# Designing a nanobody against an ANR family regulator

The target is an ANR family transcriptional regulator from Enterobacterales, possibly a single domain of it. The binding site is a mostly helical surface that mixes charged and hydrophobic side chains.

Target sequence: MNMLNRYSRNGQILRYQRAASLAIRFEINEQWIEANETWNYAARIAPQSRWQMFSRERAQKCKHRYKR

Starting nanobody (VHH): QVQLVESGGGLVQAGGSLRLSCAASGFTGEIYFTYWYRQAPGKEREWVAAISSRGGRTRYADSVKGRFTISRDNAKNTVYLQMNSLKPEDTAVYYCNVLAFTDEGGVENYWGQGTQVTVSA

Predicted structure:
Amino acid sequence: MNMLNRYSRNGQILRYQRAASLAIRFEINEQWIEANETWNYAARIAPQSRWQMFSRERAQKCKHRYKR
Amino acid sequence: QVQLVESGGGLVQAGGSLRLSCAASGFTGEIYFTYWYRQAPGKEREWVAAISSRGGRTRYADSVKGRFTISRDNAKNTVYLQMNSLKPEDTAVYYCNVLAFTDEGGVENYWGQGTQVTVSA
């Protein structure tokens, strides 16, 4: 058993959740470029493929809204 | 630890040009956004320009569009603000600001010390 892999998994979940929360805050503030980049980062660190796909979809929606 | 050093400010006549630099070091994360802000005496700090870390996308305040250009040199980890057609109302202390996403999930907000730009009539 590898304790580092287990803690890395839990760490990945927390890092993803925080990245997604930040992306949502950027969306609420209508900072679409920042939101897009943060969702793409979330997708890269997502610990599950479903979260990765969700994040990529959110990133694309933000990209279509670039104004600022 | 992150350090930001602005440079390139000075005194210039109206219509002149200056190039500001913001040299960054110590970033460990993949996500960071760089902004230029300015603050004239007695006024609130205002946003001037933004550049994304990966896409190279830029945004500008309406008051500087067409005159200012933000750019990035990835090899030097340095962001520039090229300021052309300067006006007395551009007189301010200019600040570099970086929002960085840490691997622990927090957002860190870094500010440089500022560089003075003075535009004489």
């Amino acid at each position: 058993m590898n304790m580092l892999n287990r803690y890395s998994r839990n760490g990945q979940i927390l890092r993803y959740q925080r990245a997604a929360s930040l992306a949502i805050r950027f969306e609420i503030n209508e900072q679409w470029i920042e939101a897009n980049e943060t969702w793409n980062y979330a997708a890269r660190i997502a610990p599950q493929s479903r979260w990765q796909m969700f994040s990529r979809e959110r990133a694309q929606k933000c990209k279509h809204r670039y104004k600022r | 630890q992150v350090q930001l050093v602005e440079s390139g400010g000075g005194l210039v006549q109206a219509g002149g040009s200056l190039r500001l630099s913001c040299a960054a070091s110590g970033f460990t994360g993949e996500i960071y956004f760089t902004y230029w802000y300015r603050q004239a005496p007695g006024k609130e700090r205002e946003w001037v320009a933004a550049i994304s870390s990966r896409g190279g996308r830029t945004r500008y305040a309406d008051s500087v569009k067409g005159r200012f250009t933000i750019s990035r040199d990835n090899a030097k980890n340095t962001v520039y603000l090229q300021m052309n057609s300067l006006k007395p109302e551009d007189t301010a202390v200019y600040y570099c600001n970086v929002l960085a996403f840490t691997d622990e999930g927090g957002v860190e907000n870094y500010w440089g010390q500022g560089t003075q730009v003075t535009v004489s009539a």

All structures here are modeled, so every effect on binding is a prediction, not a measurement. Residues are numbered sequentially along each chain, not by an antibody scheme. Mutations are always in the binder, and each trial is compared with the current lead, initially the starting nanobody.

## Contacts from CDR2 and CDR3

Problem 1. Consider S53N+R54Q in CDR2. Is it predicted to raise, lower, or preserve binding?

Solution. Preserve it, and the lead is unchanged. Binder S53 and R54 both hydrogen-bond to target E37, though R54 also lies near the like-charged target R44. N53 only grazes E37 and Q54 makes no lasting contact, but binder R57 gains a salt bridge to E37. That bridge and the relief of repulsion may offset the losses.

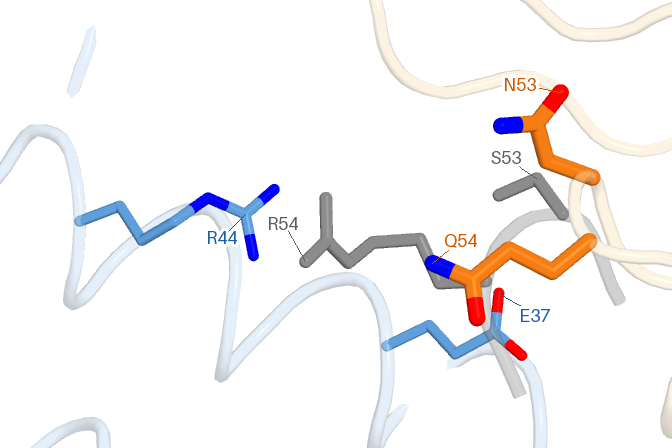
S53N+R54Q near target E37 and R44, with old side chains gray, new ones orange and target residues blue. Only one of the repeated predictions is pictured each time, with dashes for its possible hydrogen bonds; the text follows the consensus of the predictions, so the two can differ.

Problem 2. Would the binder be expected to bind better or worse after S52D+F101Q?

Solution. Worse. In CDR3, F101 rests against target R18, L22 and Y41, while S52 in CDR2 brushes target I33 and E37. The variant cannot be placed reliably. Losing an aromatic ring or bringing an acid near E37 could each be responsible.

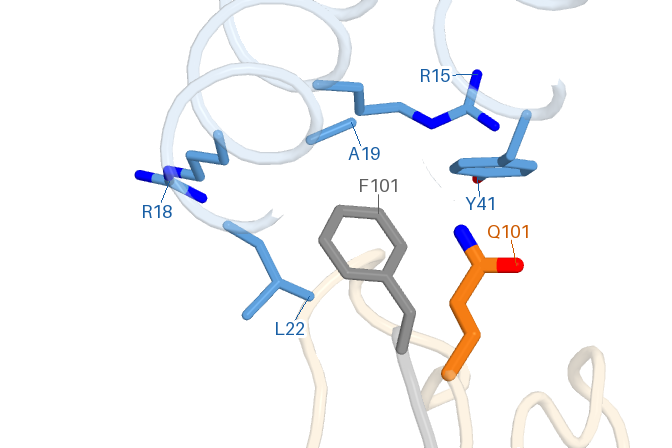
F101Q overlaid on the earlier pose, near target R18, L22 and Y41.

Problem 3. I need predicted binding at least as good as the current lead's. Does R59E clear that bar?

Solution. No, it falls short. R59 in CDR2 forms a salt bridge with target E34, lies against target I33 and R68, and hydrogen-bonds to the R68 backbone. With glutamate, no dependable pose emerges, plausibly because attraction to E34 becomes repulsion.

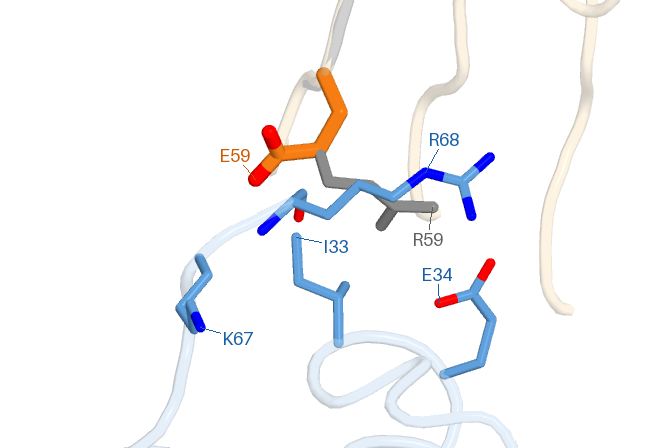
R59E overlaid on the earlier pose, near target I33, E34 and R68.

Problem 4. Consider D103S in CDR3. Does modeled binding rise, fall, or hold?

Solution. It holds, and the lead stays. D103 has a backbone hydrogen bond to target R15, whereas serine only skims target R6 and R15. Binder R54 also loses contacts with target E37 and R44. These interactions appear dispensable.

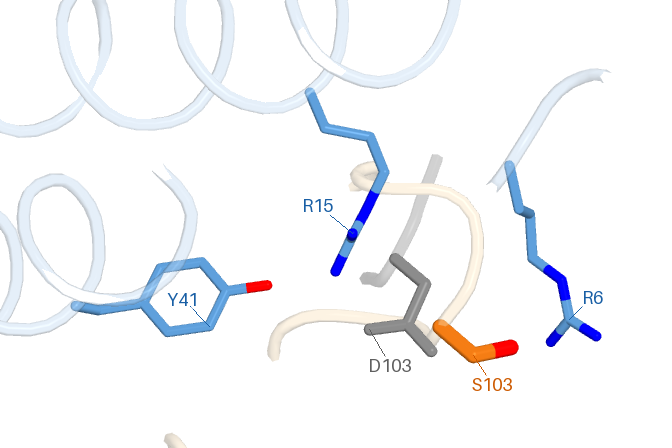
D103S near target R6, R15 and Y41.

## The CDR3 loop

Problem 5. Would predicted binding be better or worse after F101W+V107T?

Solution. Much better, and this becomes the current lead. W101 keeps the phenylalanine's contacts with target L22 and Y41 but leaves target R18. T107 touches L22 more lightly than valine does. In CDR1, Y32 gains contact with target E37 and hydrogen bonds to target T38, while binder I31, F33 and S53 give up contacts. The larger ring and new hydroxyl may seat the loops better, but neither mutation can be credited alone.

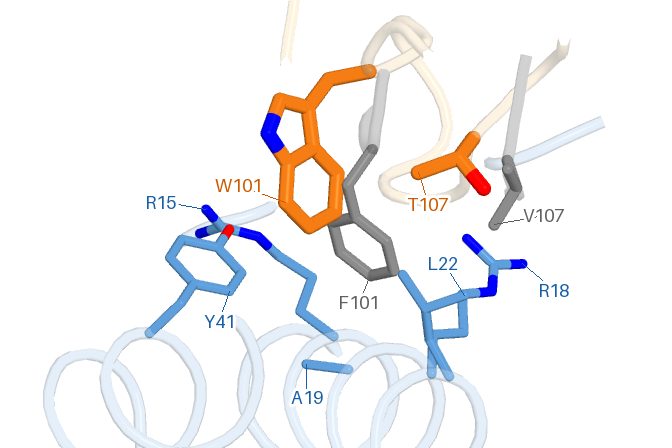
F101W+V107T near target R18, L22 and Y41.

Problem 6. I need to match the current lead in predicted binding. Does E108T qualify?

Solution. No, it falls far short. Neither residue at this CDR3 position has a steady hold on the target. Binder Y32 loses contact with target E37, and binder F33 regains target F26. These small changes do not explain so large a drop.

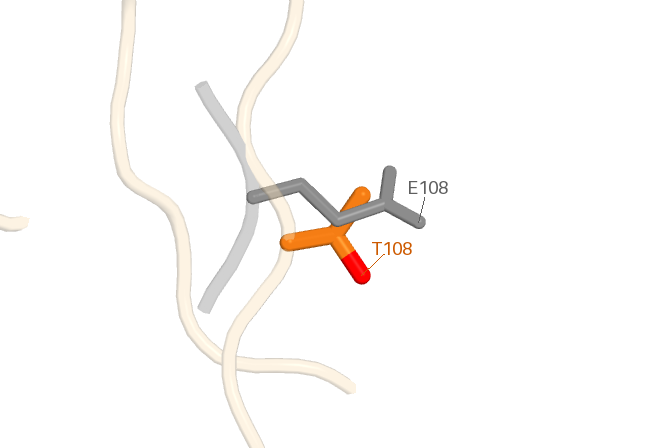
E108T, with no target residue close enough to be drawn.

## The face around target E34 and E37

Problem 7. Consider R59M. Should it raise, lower, or preserve computed binding?

Solution. Preserve it, so the lead keeps R59. Arginine here lies against target Q31 and I33 and pairs with target E34, while methionine retains only I33. Binder F33 picks up target F26, and binder Y35 loses its snug fit against E34. Taken with R59E, this suggests that the salt bridge is optional but a negative charge is unwelcome.

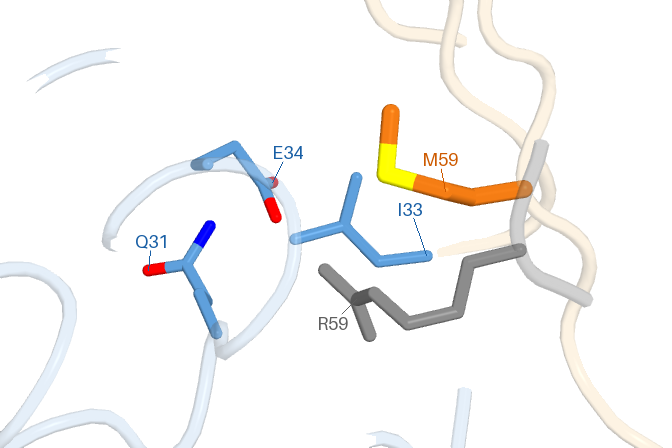
R59M near target Q31, I33 and E34.

Problem 8. Would the binder be expected to do better or worse with R54H+R59M?

Solution. Much worse. H54 removes a positive charge near target R44 but finds no stable partner, and M59 again keeps only target I33. The pose moves, and binder Y32 and Y35 lose close contact with target E37 and E34, respectively. Since R59M alone is neutral, the cost seems to come from H54 in this setting or from the combination.

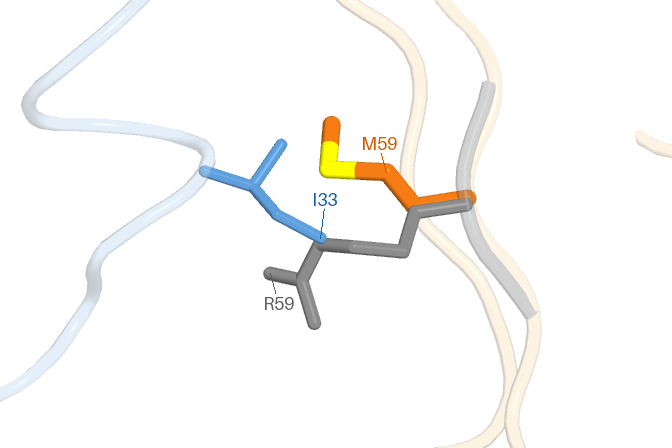
R59M near target I33, with the old binder overlaid on the new pose.

Problem 9. I need a variant predicted to be no weaker than the current lead. Will Y35F do?

Solution. No, it misses by a wide margin. Y35 in CDR1 sits against target E34 and hydrogen-bonds to it. Phenylalanine lacks only the hydroxyl, yet the model finds no convincing pose. That hydrogen bond is probably an anchor.

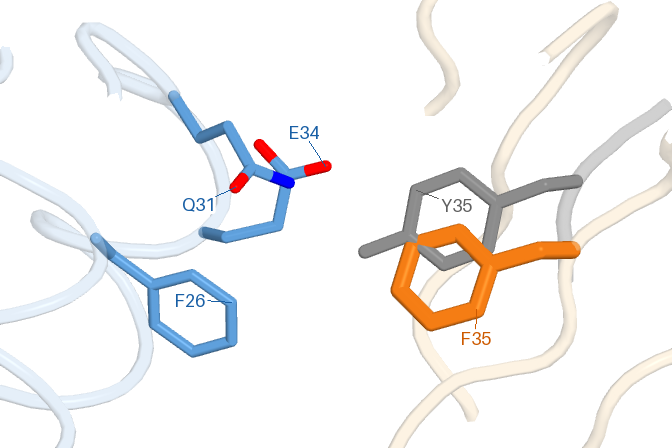
Y35F near target F26, Q31 and E34.

Problem 10. Consider F33Y in CDR1. Is binding predicted to rise, fall, or stay level?

Solution. Fall. Binder F33 lies against target E34 and E37. Tyrosine keeps E34, reaches target F26 and hydrogen-bonds to E37, but the pose shifts. Binder L99 and W101 gain contacts, while binder S52 and R57 lose hydrogen bonds to target E37 and N36, and Y32 leaves E37. The new hydroxyl seems to disrupt more than it adds.

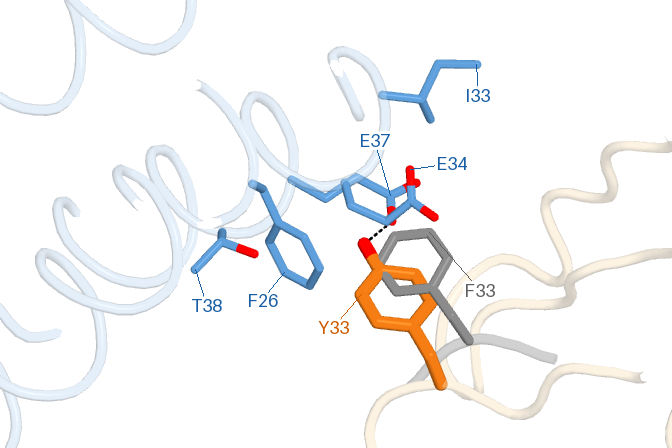
F33Y near target F26, E34 and E37.

Problem 11. Would modeled binding be better or worse after S52R?

Solution. Far worse. In the current lead, S52 hydrogen-bonds to target E37. Arginine lies along E37 and forms a salt bridge with it, but binder R57 loses its hydrogen bond to target N36 and binder R59 its bridge to target E34. A long side chain here probably crowds its neighbors despite the complementary charge.

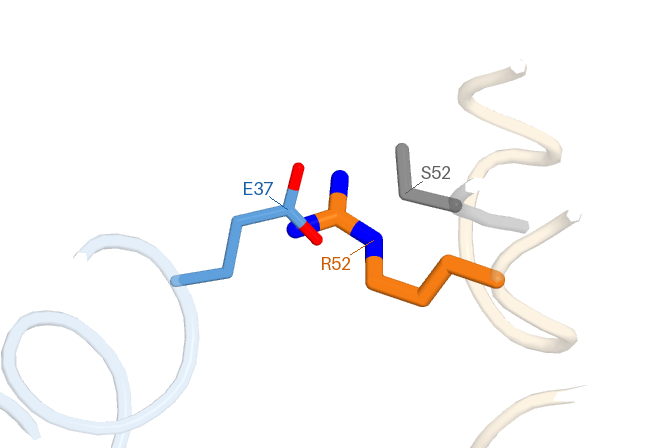
S52R beside target E37.

Problem 12. I need to at least equal the current lead's predicted binding. Does F33V+G55A manage that?

Solution. No, it falls well below. Binder F33 covers target E34 and E37, and G55 in CDR2 just brushes E37. The variant has no trustworthy pose. Valine may leave a gap, or alanine may strain the loop, and the trial cannot separate the two.

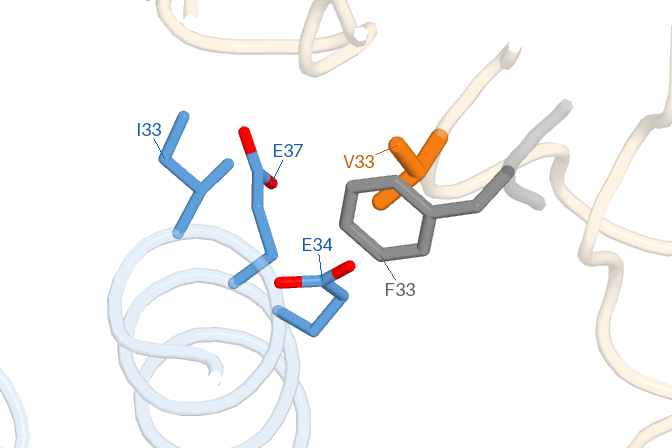
F33V near target I33, E34 and E37.

## The loops around target R15, L22 and Y41

Problem 13. Consider G105E in CDR3. Does it raise, lower, or preserve predicted binding?

Solution. Raises it, making this the current lead. G105 grazes target R18, and glutamate makes no persistent contact, but the binder changes pose. Binder Y32 leaves target E37 and T38, while E30 in CDR1 gains a salt bridge to target R15 and lies against target Y41, hydrogen-bonding to it. The benefit looks indirect, perhaps arising from loop shape or added negative charge near an arginine-rich surface.

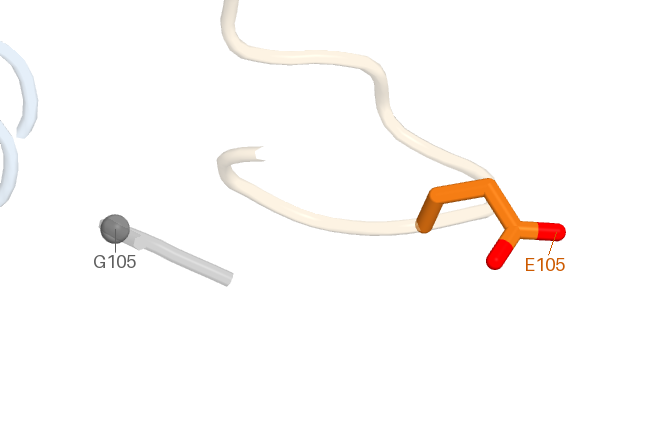
G105E, with the old binder overlaid on the new pose and no target residue close enough to be drawn.

Problem 14. Would the binder be expected to bind better or worse after E30Y+F33N?

Solution. Much worse. The mutations remove the acid that engages target R15 and Y41 and the ring that rests on target F26, E34 and E37. No reliable pose remains, and either loss could be the cause.

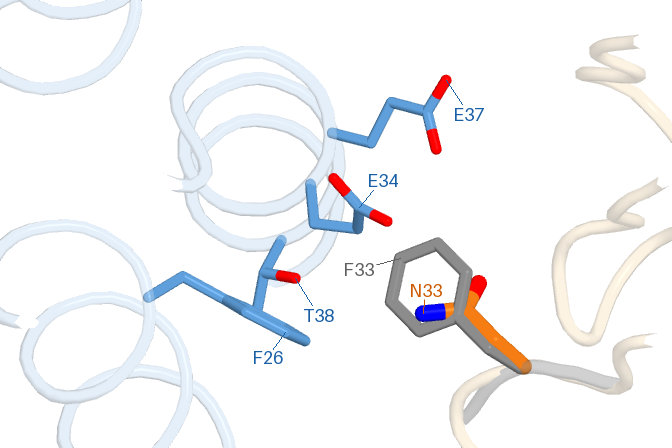
F33N overlaid on the earlier pose, near target F26, E34 and E37.

Problem 15. I need predicted binding no worse than the current lead's. Does Y32W+R54H clear that bar?

Solution. Yes, it matches the lead without replacing it. W32 keeps the tyrosine's contacts with target L22 and Y41 and adds target R18 and A19. H54 exchanges an unfavorable approach to target R15 for contact with Y41, and binder S52 hydrogen-bonds to target E37. However, the salt bridges from binder E30 to R15 and binder R57 to E37 disappear, which may cancel the gains.

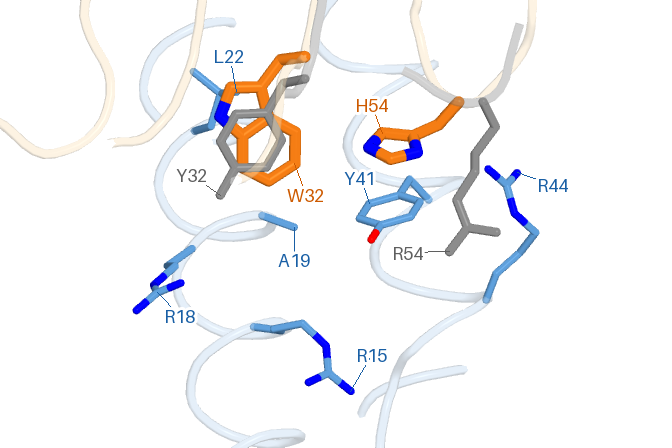
Y32W+R54H near target R15, R18, L22 and Y41.

Problem 16. Consider W101F+T107V. Does computed binding rise, fall, or hold?

Solution. It falls sharply. In the current lead, W101 leans on target R18, while T107 touches target L22 and has a backbone hydrogen bond to target R25. With the original residues restored, neither position keeps a steady contact and the pose changes. This supports the value of the pair without showing which member matters more.

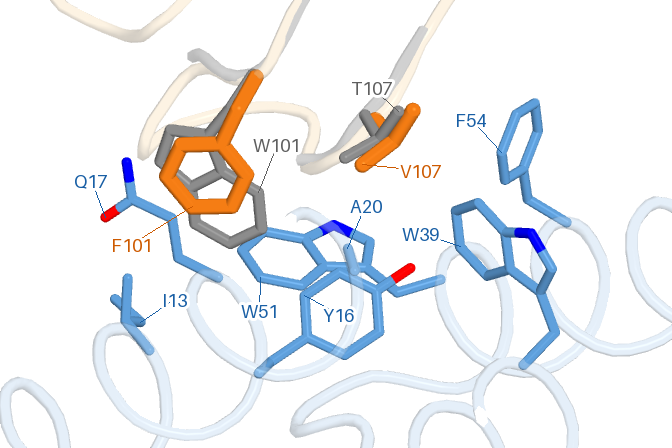
W101F+T107V near target Y16, W39 and W51, with the old binder overlaid on the new pose.

Problem 17. Would predicted binding be better or worse after E30R?

Solution. Far worse. Arginine still touches target Y41, but loses the glutamate's hydrogen bond to it and the salt bridge to target R15. A positive charge facing R15 probably adds repulsion.

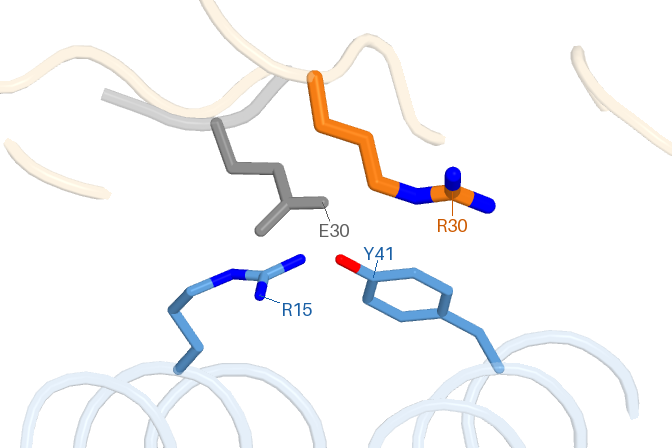
E30R near target R15 and Y41.

Problem 18. I need a binder predicted to be at least as good as the current lead. Does R54H alone qualify?

Solution. Yes, it surpasses the lead and takes its place. R54 sits near the like-charged target R15, whereas the mostly neutral histidine rests against target Y41. Binder S52 gains a hydrogen bond to target E37, and binder Y32 leaves Y41. The salt bridges lost in trial 15 survive, suggesting that W32 offsets the benefit there. In trial 8, alongside M59 and without E105, histidine does not reach Y41, so its value seems to depend on the pose.

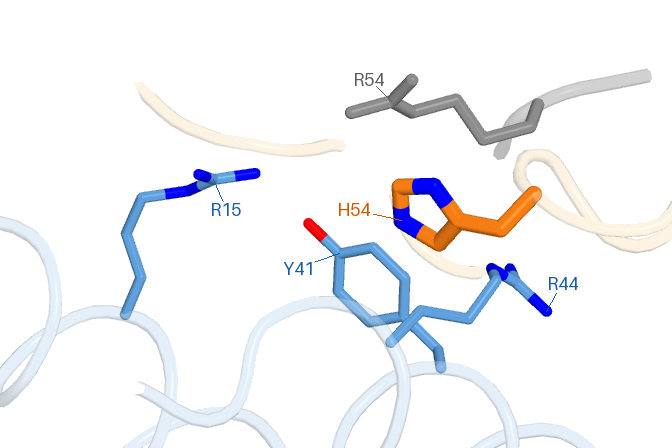
R54H near target R15, Y41 and R44.

Problem 19. Consider S52Y. Is it expected to raise, lower, or preserve binding?

Solution. Lower it. Tyrosine replaces the serine's hydrogen bond to target E37 with one to that residue's backbone, and lies against E37 and target Y41. Binder R59 loses its salt bridge to target E34, as it does with S52R. Again, extra bulk seems to disturb the neighbors.

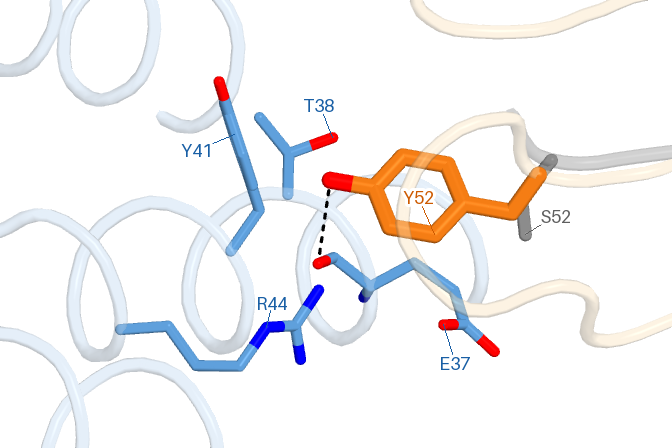
S52Y near target E37, T38 and Y41.

## The complex and its interface

The best design carries R54H+F101W+G105E+V107T. It is predicted to bind far better than the starting nanobody, and its interface is modeled with confidence.

Final sequence: QVQLVESGGGLVQAGGSLRLSCAASGFTGEIYFTYWYRQAPGKEREWVAAISSHGGRTRYADSVKGRFTISRDNAKNTVYLQMNSLKPEDTAVYYCNVLAWTDEEGTENYWGQGTQVTVSA

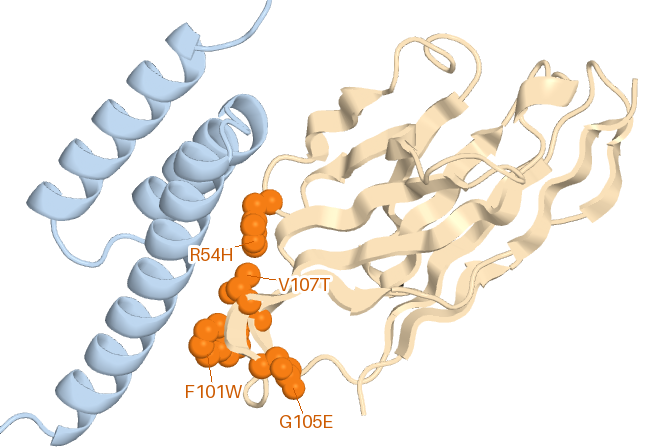
The final complex, with the target pale blue, the binder pale orange and side chains that differ from the start shown as orange spheres.

At target E34 and E37, the predictions favor hydrogen-bond donors of the right size: binder Y35 with its hydroxyl, and a small serine at 52. Binder F33 lies across both acids and target F26, and no tested replacement matches it. Binder R57 and R59 add salt bridges, although methionine can stand in at 59.

Near target R15 and Y41, the predictions favor an acid at binder position 30 and, in the final pose, histidine at 54. Binder Y32, L99 and T107 cover target L22, and W101 rests on target R18. W101 and T107 are best kept together, along with E105 and E108, which seem to act without direct contact.

The models argue against a positive charge at binder position 30, a negative charge at 59, bulk at 52 and loss of the hydroxyl at 35. They also discourage adding a contact at the expense of those around it.